# A nanobody against an Inquilinus FHA domain, variant by variant

The starting design is a 112-residue nanobody (VHH) that sits with its CDR2 along an edge strand of the target, an FHA domain-containing protein from Inquilinus sp. Every structure and binding effect here is a computed estimate, and none has been measured.

Target sequence: MGDRVQSIVIGRDERCDLIISSYFASRRHAVVEKRRDRFILTDESSNGTFVVPRQSAEIYLKRESLPLIGRGTISLGAAPGGDDAHTIDYAIGPPD

Starting design: EVQLVESGGGLVQAGGSLRLSCVASGIDIRYHLMAWYRQPPGNERDWVATIYLYFTLYADSVKGRFTVSRDNAKNTLYLQMNSLEPEDTATYYCWDKKYNIWGQGTLVTVSS

Computed backbone of the complex, before any changes:
Amino acid sequence: MGDRVQSIVIGRDERCDLIISSYFASRRHAVVEKRRDRFILTDESSNGTFVVPRQSAEIYLKRESLPLIGRGTISLGAAPGGDDAHTIDYAIGPPD
Amino acid sequence: EVQLVESGGGLVQAGGSLRLSCVASGIDIRYHLMAWYRQPPGNERDWVATIYLYFTLYADSVKGRFTVSRDNAKNTLYLQMNSLEPEDTATYYCWDKKYNIWGQGTLVTVSS
């Protein structure tokens, strides 16, 4: 009851919460879940997910999870910086 | 009746700014996952930005230029659009995940 997980499904499928029309993205590519006071990104894709936290090195996820902290970018199936890269900027602020 | 109504669109010169509003009625949007989408003329809807609690996400095409926010007292979602370019020309829609409802849209035209 009070432990229901809130999530954001990311992918090419029109039933996703965040629809990204990227050649390299899976239909259901990744999920961001709120667990207590943290947001956890989990890759579920064929091509993986690249995460670049601000002022940090690139992290590659293949069916792995990563807590999102602060700000950064997420790329679905392709490394950021290419012409065909579609990135998502994330930001986490204080609770309301 | 549950309803989302967008407003604030219009004609603006490139480099200009607009703030779009999405007023919700019949529901309280404080804890909802909500998003802005846009549909350029003759194209499909593209995702623009999402807000959920204190977590925000932005498409790469608008990063650094657009800001999504929510005013809980006014039950209103905002999209602040700065440094507008002609490529931002589209009908902008707000969306609520919980009820899977869309507003009717507000047209933004950016002239060069």

Numbering is sequential along each chain, without an antibody scheme. The binder's Y54, T56, Y58 and D60 make backbone hydrogen bonds with the target's G93, A91, D89 and T87, respectively. Between them, binder F55 nestles among target I8, V32, F39, L68, Y90 and I92, while binder L57 covers target I8, L18, I88 and Y90. The framework's W47 rests on target L18, I20 and I88, and CDR3's K97 forms a salt bridge with target D17.

Each variant is made from, and compared with, the best design so far, which I call the template.

## CDR2 and the hydrophobic face

Given L33N+Y54R+F55K+L57W, the variant is expected to bind far more weakly than the template. It has no reliable pose, so its contacts are unknown. Binder L33, F55 and L57 all touch target I8 in the template, and putting an amide, a charge and a bulky ring there probably spoils the fit. No single mutation can be blamed.

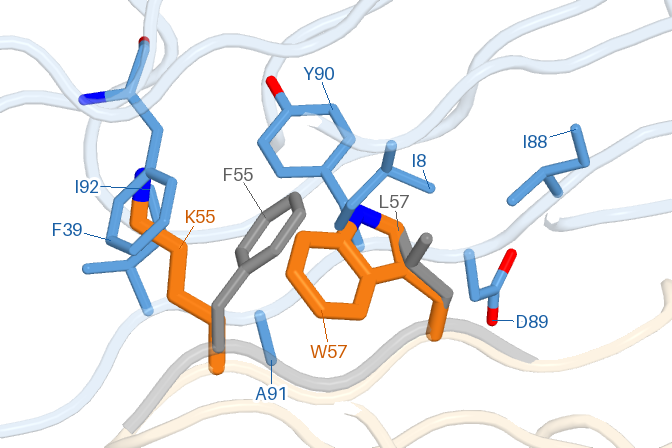
L57W and F55K laid onto the template's pose near target I8, F39, Y90 and I92, with old side chains gray, new ones orange and target residues blue. Dashes in these pictures mark polar contacts in a single prediction; the discussion ignores those that don't recur across predictions.

For Y52M+Y54A+F55Y+K97G, the predicted consequence is greatly weakened binding, again without a dependable pose. Glycine cannot keep the salt bridge to target D17, tyrosine brings a hydroxyl to the nonpolar site of binder F55, and methionine replaces the ring lying on target Q6, K34 and F39. These effects can't be separated here.

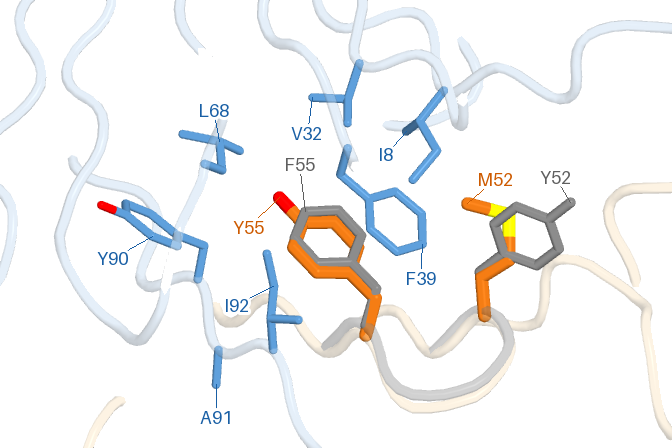
F55Y and Y52M laid onto the template's pose, with target I8, V32, F39 and Y90.

The L57I variant is modelled as a weaker binder than the template. Isoleucine still touches target L18 and I88 but loses I8 and Y90, presumably because branching next to the backbone changes its reach. Binder T50 picks up target L18, and binder K98 comes near the like charge of target R4. Hydrophobicity alone doesn't seem enough at 57.

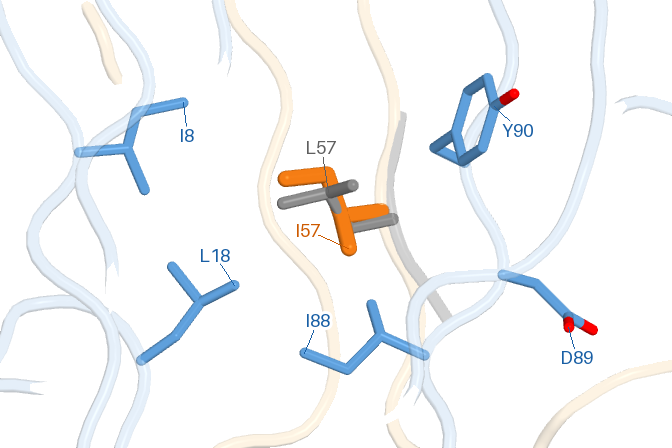
L57I beside target I8, L18, I88 and Y90.

With L33D+Y54R, expect the variant to fall far short of the template. The model finds no convincing placement. A carboxylate where binder L33 meets target I8 could be costly to bury, but the arginine, replacing a tyrosine that lies on target G93, is not tested separately.

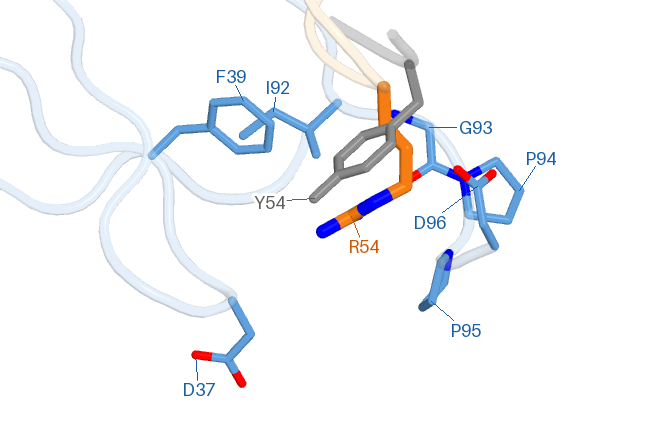
Y54R with target D37, F39, I92 and G93.

The computed result of F55P+A59S is weaker binding. Proline keeps only target F39 and I92 from the phenylalanine's pocket, and binder Y54 loses its backbone bond to target G93. Serine, like the alanine before it, just grazes target T87. The emptier pocket is the likelier cause, and new contacts from binder T50 and Y52 to target L18 and I8, respectively, evidently don't compensate.

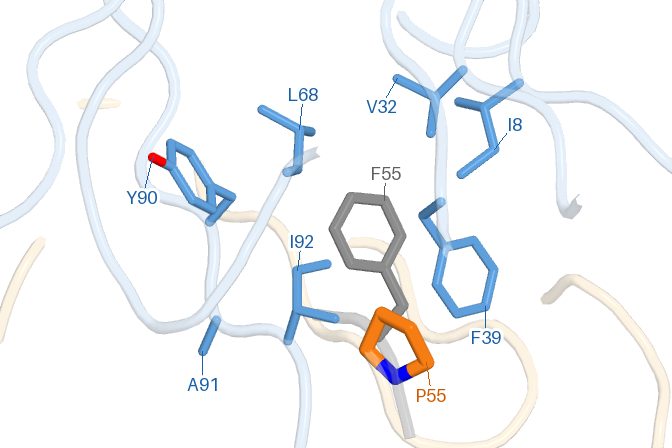
F55P among target I8, V32, F39, Y90 and I92.

Y52D+F55V gives what is predicted to be a weaker binder. Aspartate gives up the tyrosine's contacts with target Q6, K34 and F39 and only brushes I8. Valine, like proline, holds just F39 and I92. Both mutations shrink the buried surface, so either could contribute.

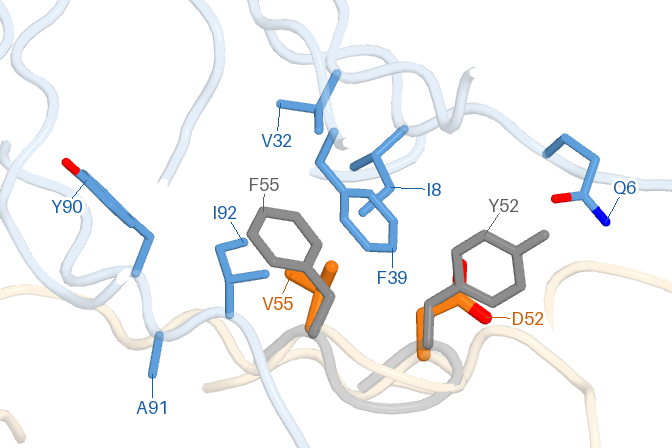
F55V and Y52D with target Q6, I8, F39 and I92.

Given F55Y alone, the variant is expected to bind much less well than the template, and it has no trustworthy pose. The only addition is a hydroxyl. I infer that the pocket lined by target I8, V32, F39 and L68 lacks either room or a hydrogen-bond partner for it. That could also suffice to explain the earlier variant containing F55Y.

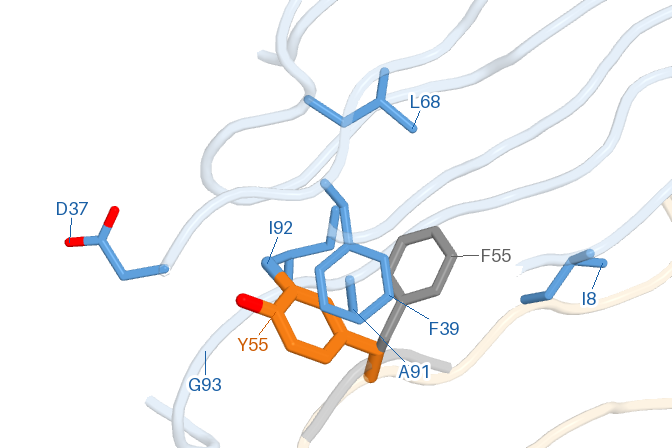
F55Y near target I8, F39, L68 and I92.

The predicted effect of Y52T+Y54R+F55I+L57I is a large loss of binding. No pose is reliable. The variant includes L57I, already unfavorable alone, and swaps the rings at binder 52 and 55 for smaller, beta-branched side chains. Poor filling of the target's hydrophobic face is a plausible reason.

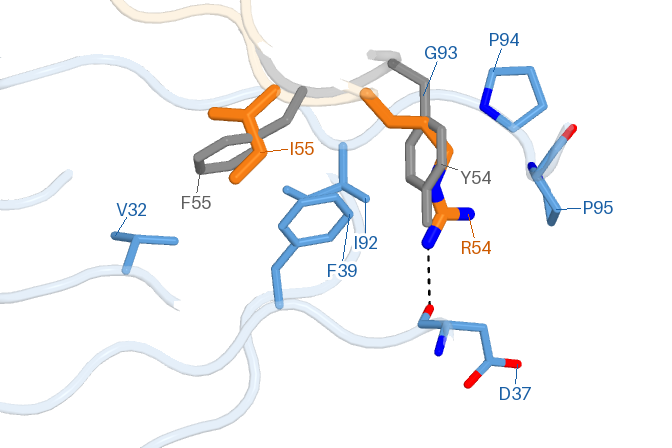
F55I and Y54R with target V32, F39, I92 and G93.

The F55Y+W95H variant is modelled as much weaker than the template, and it also fails to dock convincingly. Binder W95 normally lies against target D17. Since F55Y does comparable damage alone, we learn little about histidine at 95, except that it offers no rescue.

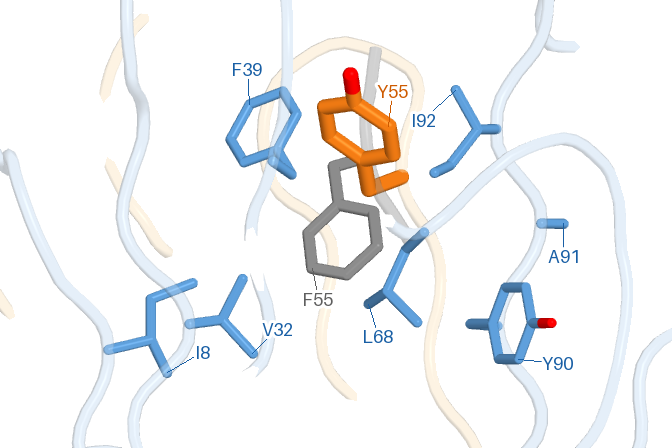
F55Y laid among target I8, V32, F39, L68 and Y90.

## The CDR2 tip and its neighbors

With L53Q+Y54H, the variant is expected to roughly equal the template. Glutamine leans on target K34 just as leucine does. Histidine keeps the backbone bond to target G93, while its packing moves from G93 to F39 and I92. These positions seem able to take polar side chains, and the template stays unchanged.

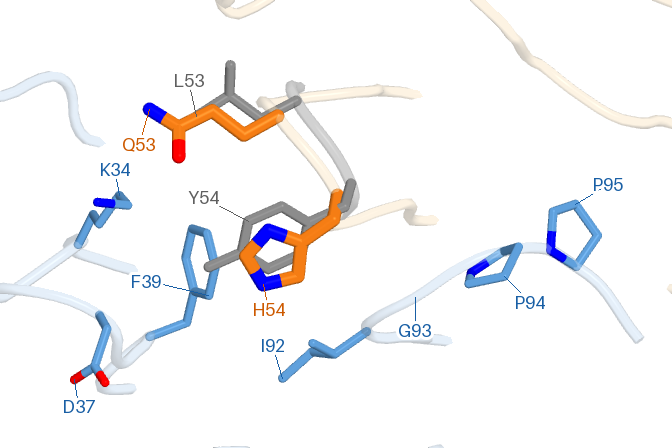
Y54H and L53Q near target K34, F39, I92 and G93.

The predicted consequence of Y52M+Y54R is stronger binding, and this variant becomes the template. Methionine trades target Q6 and K34 for V5, S7 and I8 while keeping F39. Arginine retains the backbone pairing with target G93, adds hydrogen bonds to the backbone of D37 and G93, and lies across F39, I92 and P95.

CDR1 joins in as well: binder Y31 rests on target R4 and pairs with the V5 backbone, and binder L33 reaches V5. Binder K97 loses its bond to target S7. The flexible methionine may let the target's N-terminal segment settle in, though the credit belongs to the pair. Both mutations appeared in earlier weak variants, so their companions there were probably the problem.

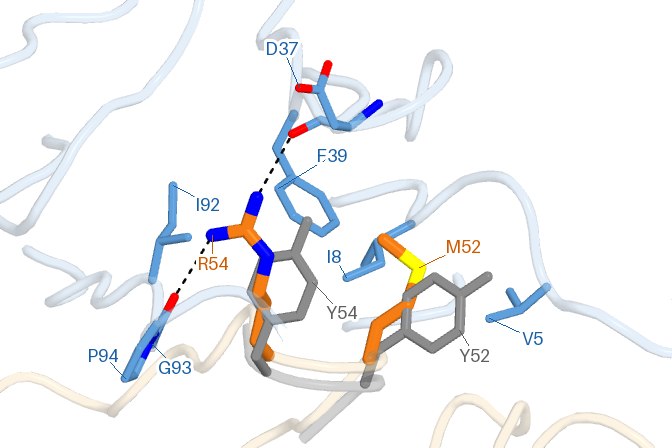
Y54R and Y52M with target V5, I8, D37, F39 and G93.

Y31L+F55Y, built on this new template, is modelled as a far weaker binder with no dependable pose. Leucine cannot reproduce the ring contacts of binder Y31 with target M1 and R4, or a side-chain hydrogen bond. Still, F55Y is again a sufficient suspect, so the cost of Y31L is unknown.

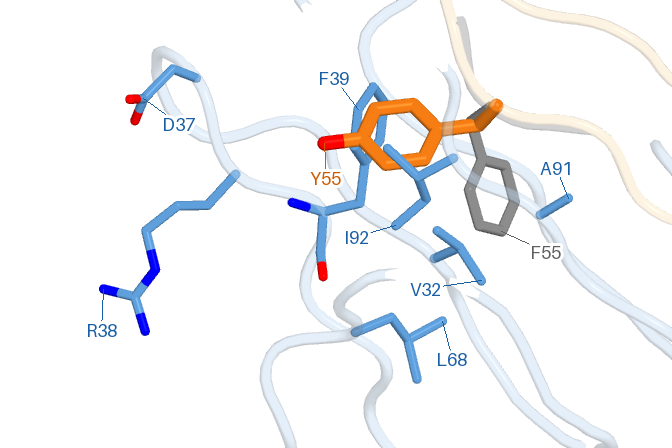
F55Y laid onto the template's pose near target V32, F39, L68 and I92.

Given M52H+R54P+L57T+K97R, the variant should fall well below the template in predicted binding. It docks differently. Histidine keeps only target I8, and proline pairs with target A91 instead of G93. Threonine leaves target I88 and Y90 for a bond to the T87 backbone, and arginine bonds to the target D17 backbone in place of the salt bridge. Proline's missing backbone NH and threonine's smaller nonpolar surface could both encourage the move.

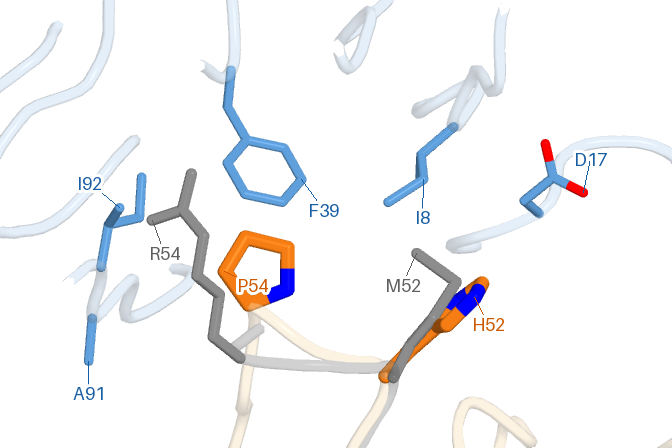
R54P and M52H with target I8, D17, F39, A91 and I92, the old binder laid onto the new pose.

The computed consequence of T50D is sharply weakened binding, with no credible pose. Binder T50 only skims target I8 and L18, so there is little contact to lose. More likely, aspartate puts a charge beside these nonpolar side chains, where shedding its water is expensive. Even a light contact can be sensitive to chemistry.

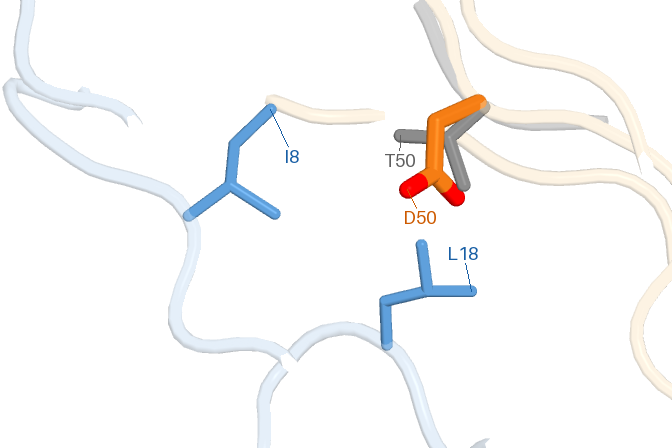
T50D laid onto the template's pose beside target I8 and L18.

## The paired strand and its flanks

The Y58F variant is predicted to be the stronger binder and takes over as the template. Phenylalanine keeps both the backbone bond and the packing with target D89. Elsewhere, binder W47 loses target I20, and binder T56 loses a hydrogen bond to the target A91 backbone. The mutation is isolated, but the contacts don't explain the gain.

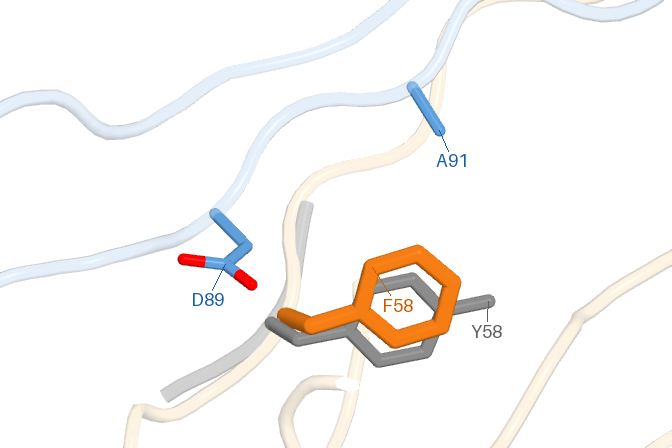
Y58F with target D89 and A91.

With R54N+F55L+L57F+K97R, the variant is expected to surpass the template, and it is carried forward. Asparagine keeps the hydrogen bonds to target G93 and touches F39 and P94, giving up D37, I92 and P95. Leucine at 55 holds target V32, F39 and I92 but not I8, L68 or Y90. Phenylalanine at 57 keeps target I8, I88 and Y90 and extends to I10 and L18.

Arginine at 97 preserves the salt bridge with target D17. Binder W47 regains target I20, and binder R70 forms a salt bridge with target D96. My reading is that the larger ring at 57 offsets the smaller residue at 55, although none of the four mutations is tested alone.

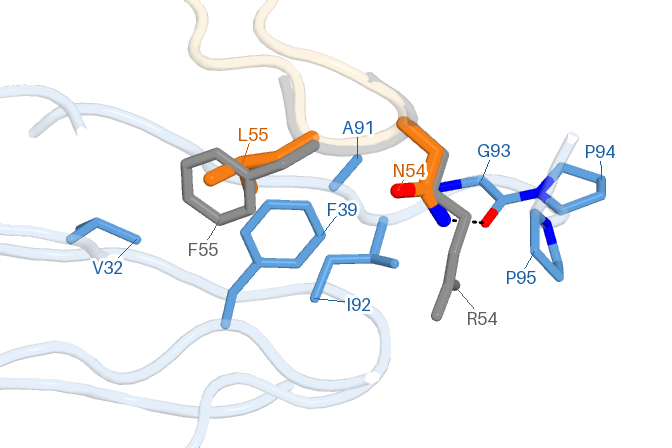
R54N and F55L with target V32, F39, I92, G93 and P94.

The predicted outcome of R30I+L33M+F58Y+K98D is essentially unchanged binding, so the template stays. Binder 30 and 98 lose their faint contacts with target D96 and G2/D3, respectively. Methionine covers target I8 and D17 as leucine does, and tyrosine keeps the pairing with target D89.

Binder T56 and R97 gain backbone partners in target A91 and S7, while binder Y31 and M52 lose contacts with target V5 and binder N54 leaves target F39. These changes may simply cancel.

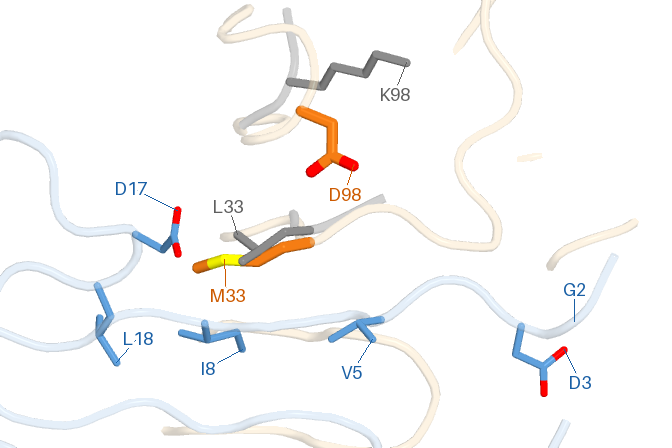
L33M and K98D near target G2, D3, I8 and D17.

The N54A+F57T variant is modelled as far weaker than the template. Alanine pairs with target A91 instead of G93, and threonine retains only target I88 from the ring's broad patch. The pose shifts, pulling binder Y31 off target R4 and V5 and binder L33 off target I8. Having lost both the side-chain bond at 54 and the bulk at 57, the strand probably slips out of register.

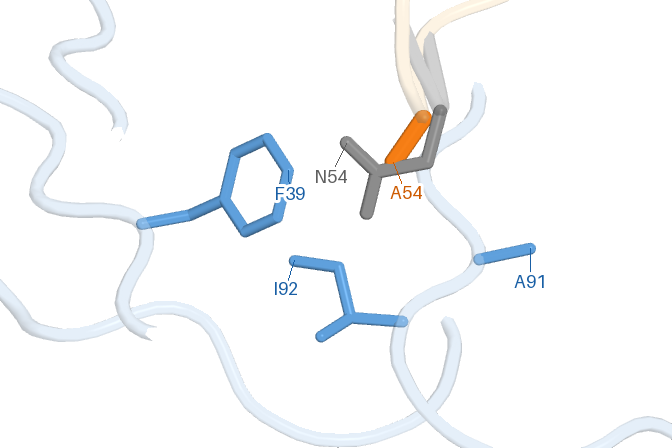
N54A with target F39, A91 and I92, the old binder laid onto the new pose.

Given M52Y+N54A+F57T+F58Y, the variant is expected to fall far short of the template. A similar shift appears, with alanine pairing to target A91 and the same CDR1 contacts lost. Threonine touches target I88 and bonds to the T87 backbone. Tyrosine at 52 meets only target I8 and D17, and tyrosine at 58 loses the pairing with target D89. Binder L55 moves onto target I8 and L18. Restoring the starting tyrosines apparently cannot offset N54A+F57T.

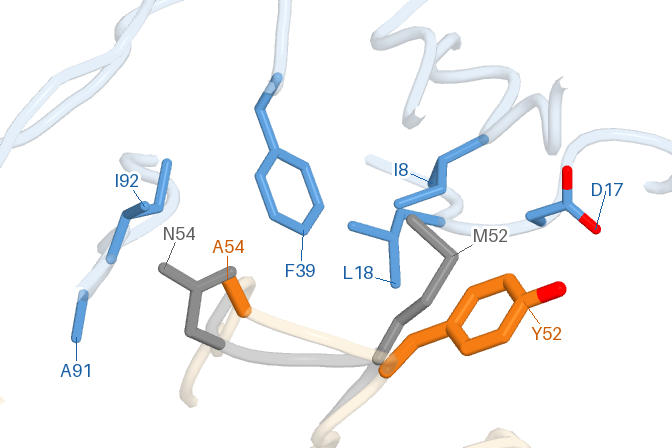
N54A and M52Y with target I8, D17, F39 and A91, the old binder laid onto the new pose.

## What this target wants

The best design overall is the R54N+F55L+L57F+K97R variant, which differs from the start by Y52M+Y54N+F55L+L57F+Y58F+K97R. It is predicted to bind far better than the starting design, with a confidently modelled interface.

Final design: EVQLVESGGGLVQAGGSLRLSCVASGIDIRYHLMAWYRQPPGNERDWVATIMLNLTFFADSVKGRFTVSRDNAKNTLYLQMNSLEPEDTATYYCWDRKYNIWGQGTLVTVSS

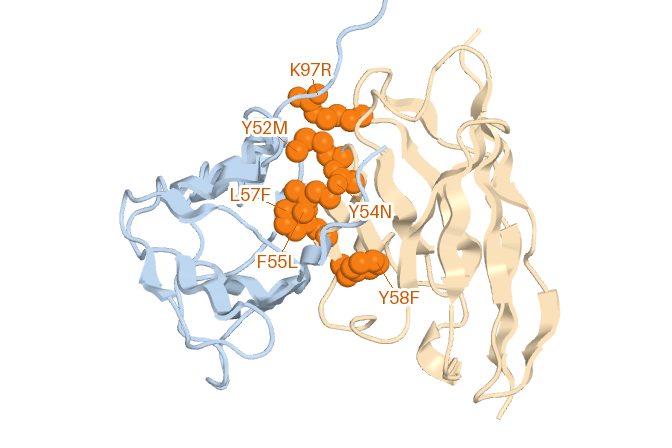
The whole final complex, with the target pale blue, the binder pale orange and side chains that differ from the start as orange spheres.

The predictions favor a CDR2 that pairs backbone to backbone with the target's edge, with binder 54, 56 and 58 opposite target G93, A91 and D89. The side chains between them should be nonpolar and fill the hydrophobic face. Position 55 takes phenylalanine, or leucine alongside F57, against target V32, F39 and I92. Position 57 takes leucine or, in the best design, phenylalanine over target I8, L18, I88 and Y90.

Around this core, the favored designs have methionine at binder 52 reaching target V5 and I8, and arginine or asparagine at 54 bonding to the target G93 backbone. Phenylalanine at 58 helps in its one isolated test. They also keep binder Y31 on the target's N-terminal segment, leucine or methionine at 33, W47 over target L18 and I88, and a positive charge at 97 for target D17. Binder 30, 53 and 98 look more forgiving.

The clearest things to avoid, each predicted to weaken binding on its own, are tyrosine at 55, aspartate at 50 and isoleucine at 57. From combined mutations only, the predictions also disfavor small, beta-branched or charged residues at 55, threonine at 57, polar residues at 33, and alanine or proline at 54.